# An antibody Fv against a rhodanese domain-containing protein

The starting design was an antibody Fv set against a rhodanese domain-containing protein from Methylococcales, or possibly one domain of it, mainly along the target's strands. All structures and binding outcomes described here were computed with a model, and none was measured.

Target: MGLFGNYFGAREGFVKTLYKSGEKKYEGHIKAGKQYGLWTGFYKSGQKKNEVHFENGKKIGLNTIWFENGQKSGEEIYKDDELDGSYTEWFEDGRVKCKAVFKEGVLVEKDGEFVG

Starting design: VH: QVQLTESGPGLVAPSQSLSITCTVSGFSLKKRVIHWVRQPPGKGLEWLVVIANEEFKSYNSALKSRLSISKDNSKSQVFLKMNSLQTDDTAMYYCARLSRDYYWGQGTTLTVSS VL: DIELTQSPATLSVTPGDSVSLSCRASQSVFWSLHWYQQKSHESPRLLIKYMFSLESGIPSRFSGSGSGTDFTLSINSVETEDFGMYFCQQPEIFRSTFGGGTKLEIK

Modelled complex:
């Protein structure tokens, strides 16, 4: 169990920050002074806006972004703080806007076509 | 060791074009995304453009009509061009890696003066 | 369109002072804010990633905090080597935004 709200240079614990009006803005954990585990950001309505996984201050795994209506706006796969895997964007109405594949931070496929 | 080195014309007259080259070493350009950032004298940093490959480029929207970027992986070089130069384009121009491991070139100065 | 506003523009201090530099985002960027140091005639150097994460080799007197729209870089007991420019950055893979900078100078 960690610190609530802001902290005095916390090196371990839970972080939660609020909108001025009192609703949760974002939350997550810190370990050894760095983001660790799941970090979640929220719209003022309480709907999730993003979920990002960290290990040792670096983005890893699946990261998800949503529109306020609950529709996904993006999905990203990270390894060692770089895009590495599937990448998808959507319009607010749920239509796919863009699909891509990244390897080690470099785009290798876009909308089903290999990129050189 | 990773190095990025910018080279350009130094002094250019208004309305002409800028061409700057970023030469990299110590890593494979094919595997990395490269950014260009400029800094007017005594002022802050302004992001210009990013390139991963020909299918993945993104430009500062205010400057997009005047910028173009390309790269040659075999020569380890990235090429930035800016058209219709004005005196307020005077700045230090940097190429950089701005993800995972962060590296900046030493910069090259462009002066736009009549 | 994210805008980053840094304040103050200039901060004059004596070595040993503790200082705080501010960066305000025009809309929430949550934890996605980096800090850079730039000494005279040098390229920028990354200090802190994602608001909190101190980069390897950066002294522990540097620390970051923020609310998602208002961010602070703190330097506890400024040393002579710390004078220079400080920038905040909102990083994205496809674009980036930098603040206008704060100059930390000797009094």
């Amino acid at each position: 169990m960690g610190l609530f709200g802001n902290y005095f240079g916390a090196r371990e614990g839970f972080v939660k920050t609020l909108y001025k009006s009192g609703e949760k803005k974002y939350e997550g954990h810190i370990k050894a002074g760095k983001q660790y585990g799941l970090w979640t950001g929220f719209y003022k309505s309480g709907q999730k806006k993003n979920e990002v996984h960290f290990e040792n201050g670096k983005k890893i795994g699946l990261n998800t972004i949503w529109f306020e209506n609950g529709q996904k706006s993006g999905e990203e796969i990270y390894k060692d703080d770089e895009l590495d895997g599937s990448y998808t964007e959507w319009f607010e109405d749920g239509r796919v806007k863009c699909k891509a594949v990244f390897k080690e931070g470099v785009l290798v496929e876009k909308d089903g076509e290999f990129v050189g | 060791q990773v190095q990025l080195t910018e080279s350009g014309p130094g002094l250019v007259a208004p309305s002409q074009s800028l061409s700057i080259t970023c030469t990299v070493s110590g890593f494979s350009l094919k595997k990395r995304v490269i950014h260009w950032v400029r800094q007017p004298p005594g002022k802050g940093l302004e992001w210009l453009v990013v390139i991963a490959n020909e299918e993945f480029k993104s430009y500062n929207s205010a400057l997009k009509s005047r910028l173009s970027i390309s790269k040659d992986n075999s020569k380890s070089q990235v090429f930035l061009k800016m058209n219709s130069l004005q005196t307020d384009d005077t700045a230090m121009y940097y190429c950089a890696r701005l993800s995972r491991d962060y590296y900046w070139g030493q910069g090259t100065t462009l002066t736009v003066s009549s | 369109d994210i805008e980053l506003t840094q304040s103050p523009a200039t901060l004059s201090v004596t070595p040993g002072d503790s200082v705080s530099l501010s960066c305000r985002a025009s809309q929430s960027v949550f934890w996605s804010l980096h800090w850079y140091q730039q000494k005279s005639h040098e390229s920028p150097r990354l200090l802190i990633k994602y608001m909190f994460s101190l980069e390897s080799g950066i002294p522990s007197r540097f620390s970051g905090s923020g609310s998602g729209t208002d961010f602070t870089l703190s330097i506890n007991s400024v040393e002579t080597e710390d004078f220079g420019m400080y920038f905040c950055q909102q990083p994205e893979i496809f674009r980036s935004t930098f603040g206008g900078g704060t100059k930390l100078e000797i009094k």

Numbering is sequential along each chain. Binder residues are marked VH or VL, and unmarked residues belong to the target.

VL Phe30 and VL Trp31 lay across strand residues including Tyr26 and Gly41. VL Tyr50, VL Met51 and VL Phe52 met Phe54, Tyr26 and Trp39, respectively, while VL Phe94 rested on Tyr87 and Phe102. VH Phe56 lay against Phe102 and Leu107, and basic residues from both chains paired with the acidic loop of Asp80, Asp81 and Glu82. Each trial was compared with the parent, the best design up to that point.

Trial 1. Changing VL methionine 51 to phenylalanine left the design far behind in the prediction. The methionine had rested against Tyr26, and the variant could not be placed on the target with confidence. A rigid ring may have fitted poorly where a flexible chain could adapt.

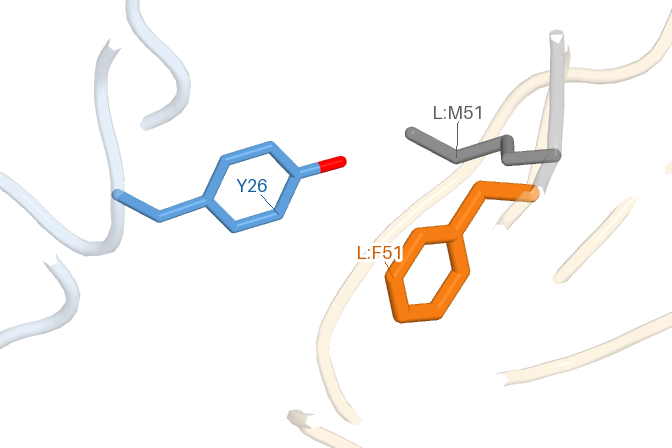
VL methionine 51 to phenylalanine beside Tyr26, with the old side chain gray, the new one orange and the target blue. Dashes in these pictures mark polar contacts in a single prediction; only those that persist from model to model count as bonds in the text.

Trial 2. The edit of VL phenylalanine 52 to leucine was predicted to strengthen binding. Leucine kept the contacts with Ile30 and Gln35 and exchanged Trp39 for Lys34. VL Met51 now reached Trp39, and VL Thr69 hydrogen-bonded to Lys25, suggesting that the smaller side chain let its neighbors settle. This design became the parent.

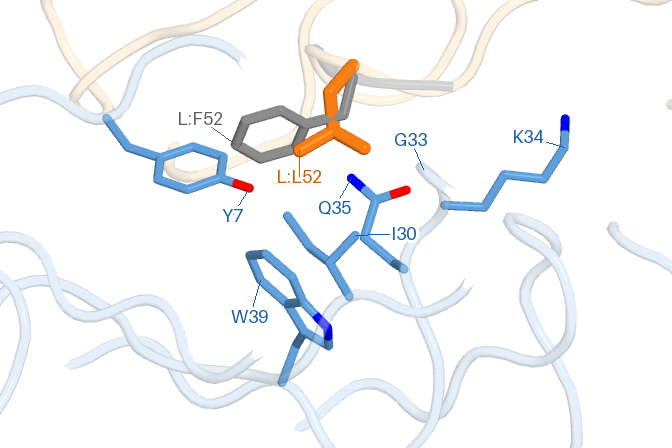
VL phenylalanine 52 to leucine among Ile30, Lys34, Gln35 and Trp39.

Trial 3. With VL leucine 52 changed to histidine, the design was much less likely to bind, by the model. Leucine had lain against Ile30, Lys34 and Gln35, whereas histidine gave no reliable arrangement of the complex. A polar ring probably suited Ile30 and the hydrocarbon parts of its neighbors poorly.

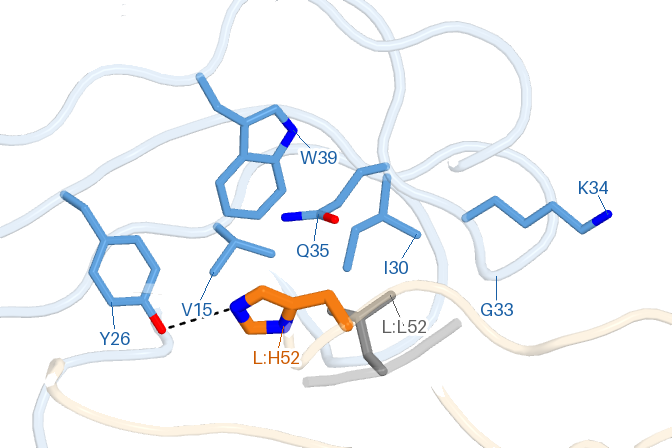
VL leucine 52 to histidine near Ile30, Lys34 and Gln35.

Trial 4. The edit of VL isoleucine 93 to aspartate came out behind in the prediction. Aspartate still touched Leu83 and added a hydrogen bond to Tyr78, but it brought a negative charge close to Glu76. Repulsion plausibly outweighed the new bond.

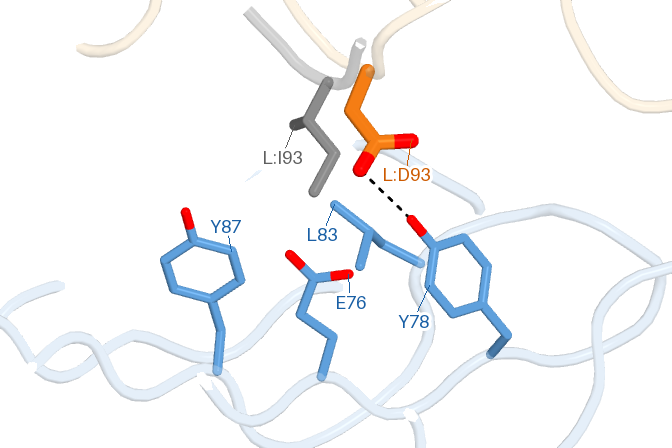
VL isoleucine 93 to aspartate near Glu76, Tyr78 and Leu83.

Trial 5. Changing VH arginine 100 to tyrosine was predicted to weaken binding. Both side chains lay against Asp80 and Glu82, but only arginine could form salt bridges with them. Other contacts also lapsed, including the hydrogen bond from VH Ser99 to Glu82. The acidic loop appeared to reward charge as well as fit.

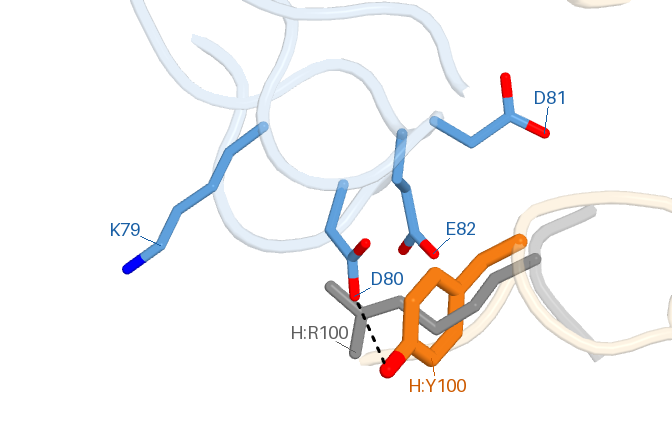
VH arginine 100 to tyrosine beside Asp80 and Glu82.

Trial 6. Together, VH lysine 31 to proline, VL serine 28 to alanine and VL phenylalanine 94 to tryptophan made binding less likely, by the model. The first two positions only grazed the target before and after. Tryptophan met Phe102 where phenylalanine had met Tyr87, and VL Met51 left Trp39. No single edit could be held responsible.

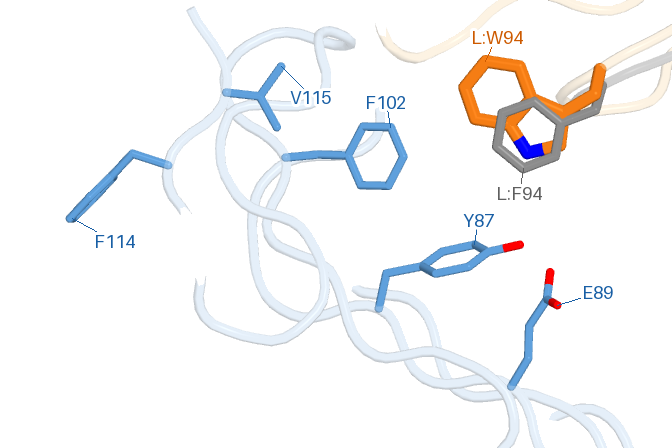
VL phenylalanine 94 to tryptophan near Tyr87 and Phe102.

Trial 7. The edit of VL phenylalanine 94 to valine fell behind the parent in the prediction. Phenylalanine had reached Tyr87, while valine, probably too short, made no lasting contact. The contacts gained by VL Met51 and VL Thr69 in trial 2 also disappeared.

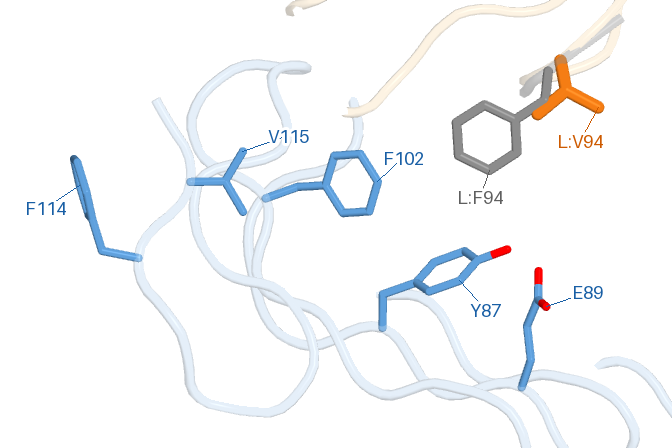
VL phenylalanine 94 to valine near Tyr87 and Phe102.

Trial 8. Combining VH phenylalanine 56 to leucine, VH serine 99 to proline and VL leucine 52 to valine was predicted to weaken binding greatly. VH Leu56 kept Leu107 but lost Phe102 and Phe114. Proline, having no hydroxyl, gave up the hydrogen bond to Glu82, and valine no longer reached Lys34. Each edit removed something, so their shares could not be separated.

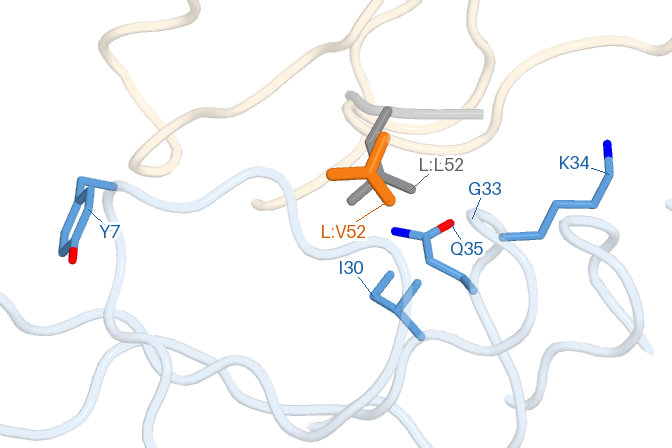
VL leucine 52 to valine near Ile30, Lys34 and Gln35.

Trial 9. A design with VH arginine 32 to aspartate, VH serine 58 to alanine and VL phenylalanine 94 to tyrosine came out far behind in the prediction. The arginine had brushed Glu82 and Glu104, where an acid was probably unwelcome. Alanine lost a faint contact with Gly116, and tyrosine did not hold on to Tyr87. Any of these edits could have contributed.

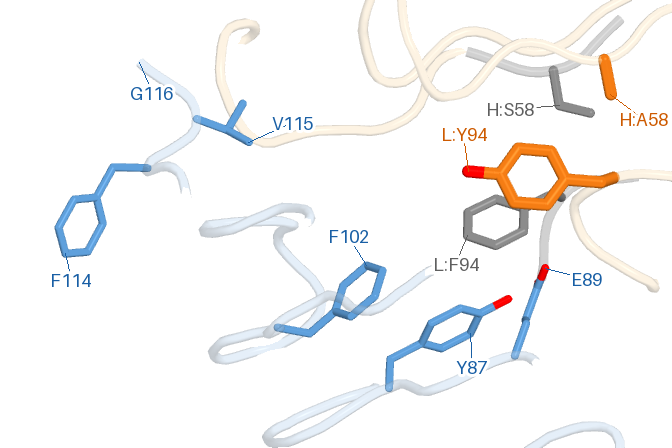
VL phenylalanine 94 to tyrosine and VH serine 58 to alanine, with Tyr87, Phe102 and Gly116.

Trial 10. Changing VL serine 28 to lysine made the design less likely to bind, by the model. Serine had skimmed Lys25, and lysine skimmed Lys49. Contacts shifted elsewhere: VL Leu52 gained Trp39, while VL Trp31 lost Phe54 and VL Tyr50 lost its backbone hydrogen bond to Gln35. Added positive charge near the target's lysines may have disturbed the fit.

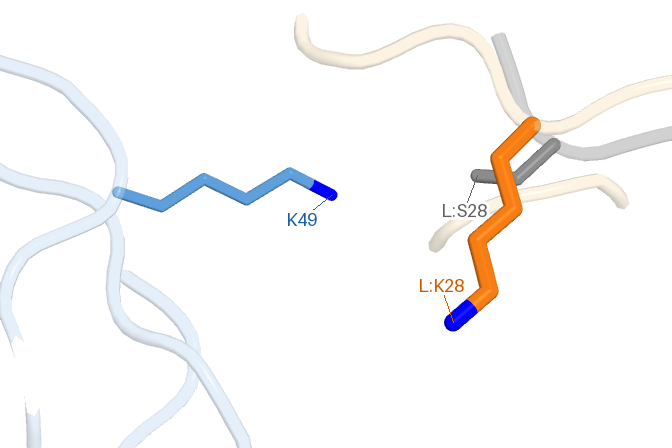
VL serine 28 to lysine near Lys49, with the old binder laid onto the new pose.

Trial 11. The edit of VL arginine 95 to serine came out ahead in the prediction. Arginine had only brushed Gly116, and serine made no persistent contact, so the site itself explained little. Any benefit may have been indirect, since VH Ala52 and VH Phe56 now lay against Val106. The edit was carried into the new parent.

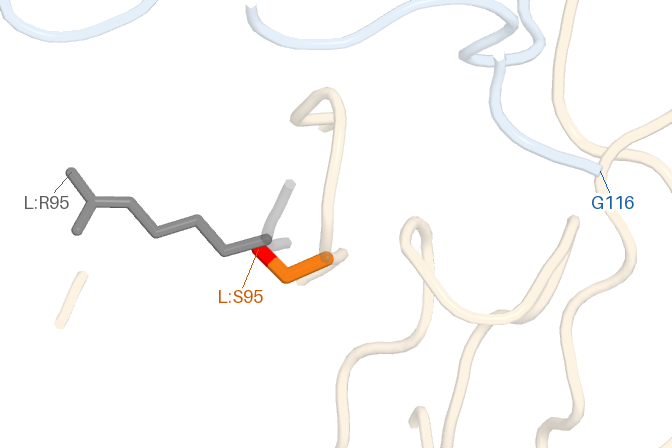
VL arginine 95 to serine near Gly116.

Trial 12. Changing VH serine 99 to glycine was predicted to weaken binding. The hydrogen bond to Glu82 vanished, as it had with proline, and the newly gained contacts with Val106 went too. The hydroxyl seemed to help anchor VH at the acidic loop.

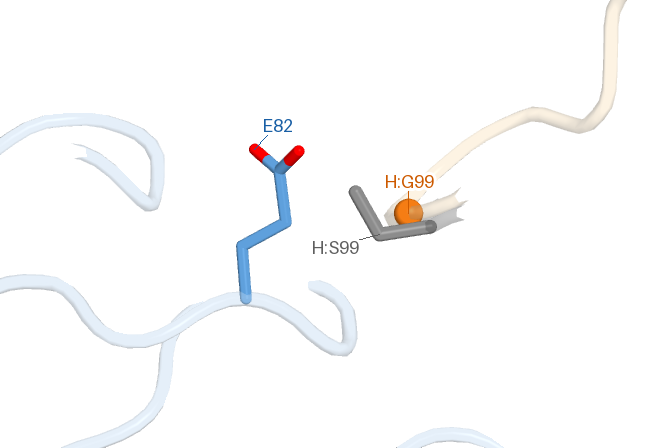
VH serine 99 to glycine beside Glu82.

Trial 13. With VH lysine 31 to glycine, VH alanine 52 to valine and VH serine 58 to asparagine, the design was more likely to bind, by the model. Where lysine had made only glancing contacts, glycine formed a backbone-to-backbone hydrogen bond with Leu107. Valine lay against Leu107, whereas alanine had met Val106, and asparagine, like serine, stayed clear of the target.

VH Lys30 gained a hydrogen bond to the Gly116 backbone, and VH Arg32 traded its salt bridge with Glu104 for a bond to that residue's backbone. VH Asn53 let go of Leu107, and VH Glu55 of Val115. The credit belonged to the set, and all three edits passed into the parent.

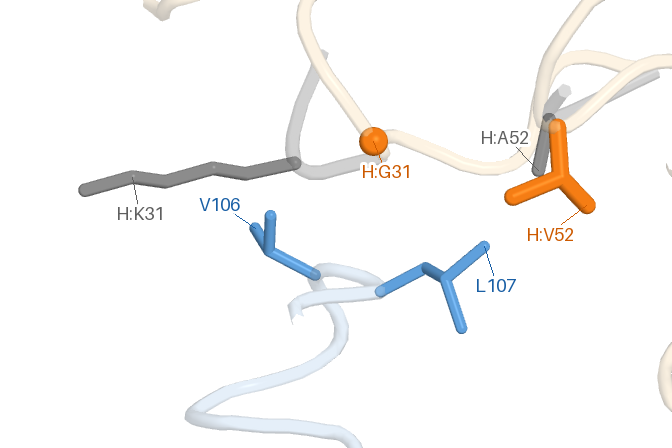
VH lysine 31 to glycine and VH alanine 52 to valine near Val106 and Leu107, with the old binder laid onto the new pose.

Trial 14. The edit of VH glycine 31 to leucine came out behind in the prediction. Leucine rested on Val106, but the backbone bond to Leu107 was gone. Lysine and proline had also lacked this bond, in earlier backgrounds, suggesting that glycine's small size or flexibility let the backbones meet.

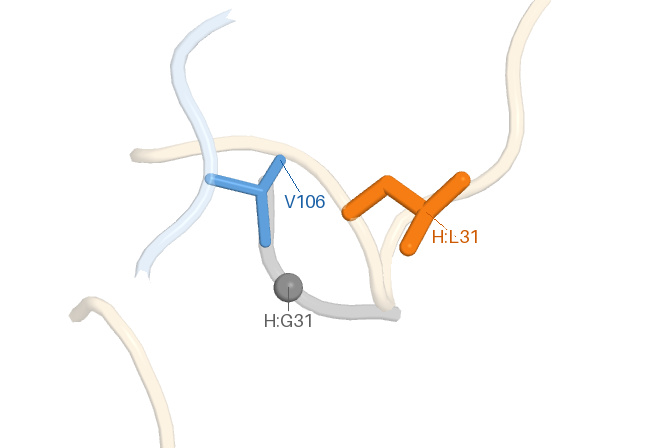
VH glycine 31 to leucine beside Val106, with the old binder laid onto the new pose.

Trial 15. Together, VH arginine 32 to alanine, VL tyrosine 50 to alanine and VL phenylalanine 94 to glutamate made binding far less likely, by the model. No dependable complex emerged. The arginine had bonded to Glu104, and the phenylalanine had rested on Tyr87 and Phe102. The tyrosine had lain against Phe54, Lys59 and Asp81 and hydrogen-bonded to Asp81 and Gln35. Which loss mattered most remained unresolved.

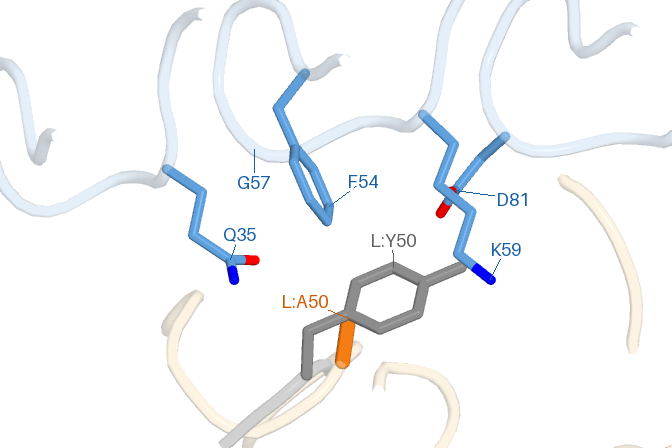
VL tyrosine 50 to alanine among Gln35, Phe54, Lys59 and Asp81.

Trial 16. Changing VL lysine 49 to tyrosine, in the framework, left the design about level in the prediction. A salt bridge with Asp81 gave way to contact with Lys58, which may have compensated, although VH Arg32 lost its bond to Glu104 and VL Leu52 left Lys34. The parent was retained.

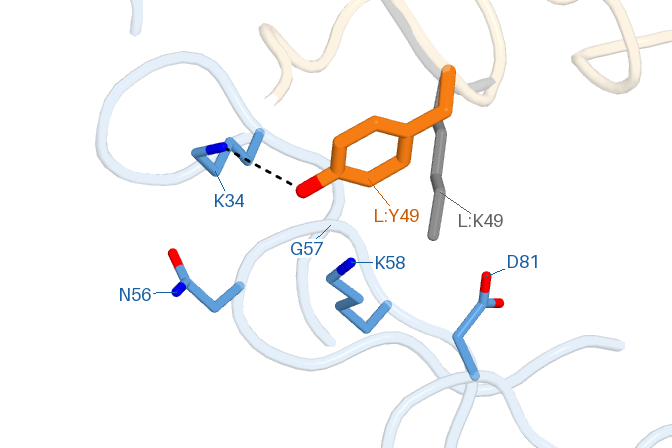
VL lysine 49 to tyrosine near Lys58 and Asp81.

The best design overall was that of trial 13, which came out far ahead of the start in the prediction, with a confidently modelled interface. It carried VL Leu52, VL Ser95, VH Gly31, VH Val52 and VH Asn58.

Final design: VH: QVQLTESGPGLVAPSQSLSITCTVSGFSLKGRVIHWVRQPPGKGLEWLVVIVNEEFKNYNSALKSRLSISKDNSKSQVFLKMNSLQTDDTAMYYCARLSRDYYWGQGTTLTVSS VL: DIELTQSPATLSVTPGDSVSLSCRASQSVFWSLHWYQQKSHESPRLLIKYMLSLESGIPSRFSGSGSGTDFTLSINSVETEDFGMYFCQQPEIFSSTFGGGTKLEIK

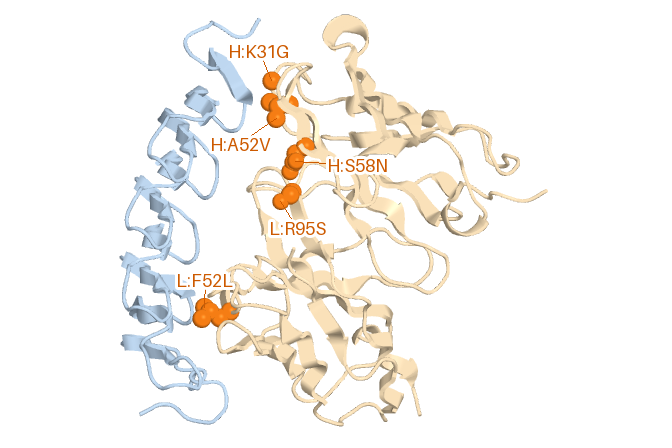
The whole final complex, with the target pale blue, the binder pale orange and the side chains that differ from the start as orange spheres.

Against this target, the predictions favored nonpolar side chains of particular shapes along the strands: VL Met51 on Tyr26, VL Leu52 beside Ile30, VL Ile93 on Leu83 and VL Phe94 on Tyr87 and Phe102. The aromatic VL Phe30, VL Trp31 and VL Tyr50 carried much of the modelled interface, though none was edited alone.

At the acidic loop, the predictions favored the positive charge of VH Arg100 and the hydroxyl of VH Ser99, while the salt bridge from VL Lys49 appeared replaceable. Near Leu107 they favored VH Gly31, with its backbone bond, in a set that included VH Val52. Serine was preferred to arginine at VL 95, which made little contact.

The predictions argued against rings at VL 51 and VL 52, an acid at VL 93 near Glu76, a short side chain at VL 94, a bulky one at VH 31, and lysine at VL 28 beside the target's own lysines.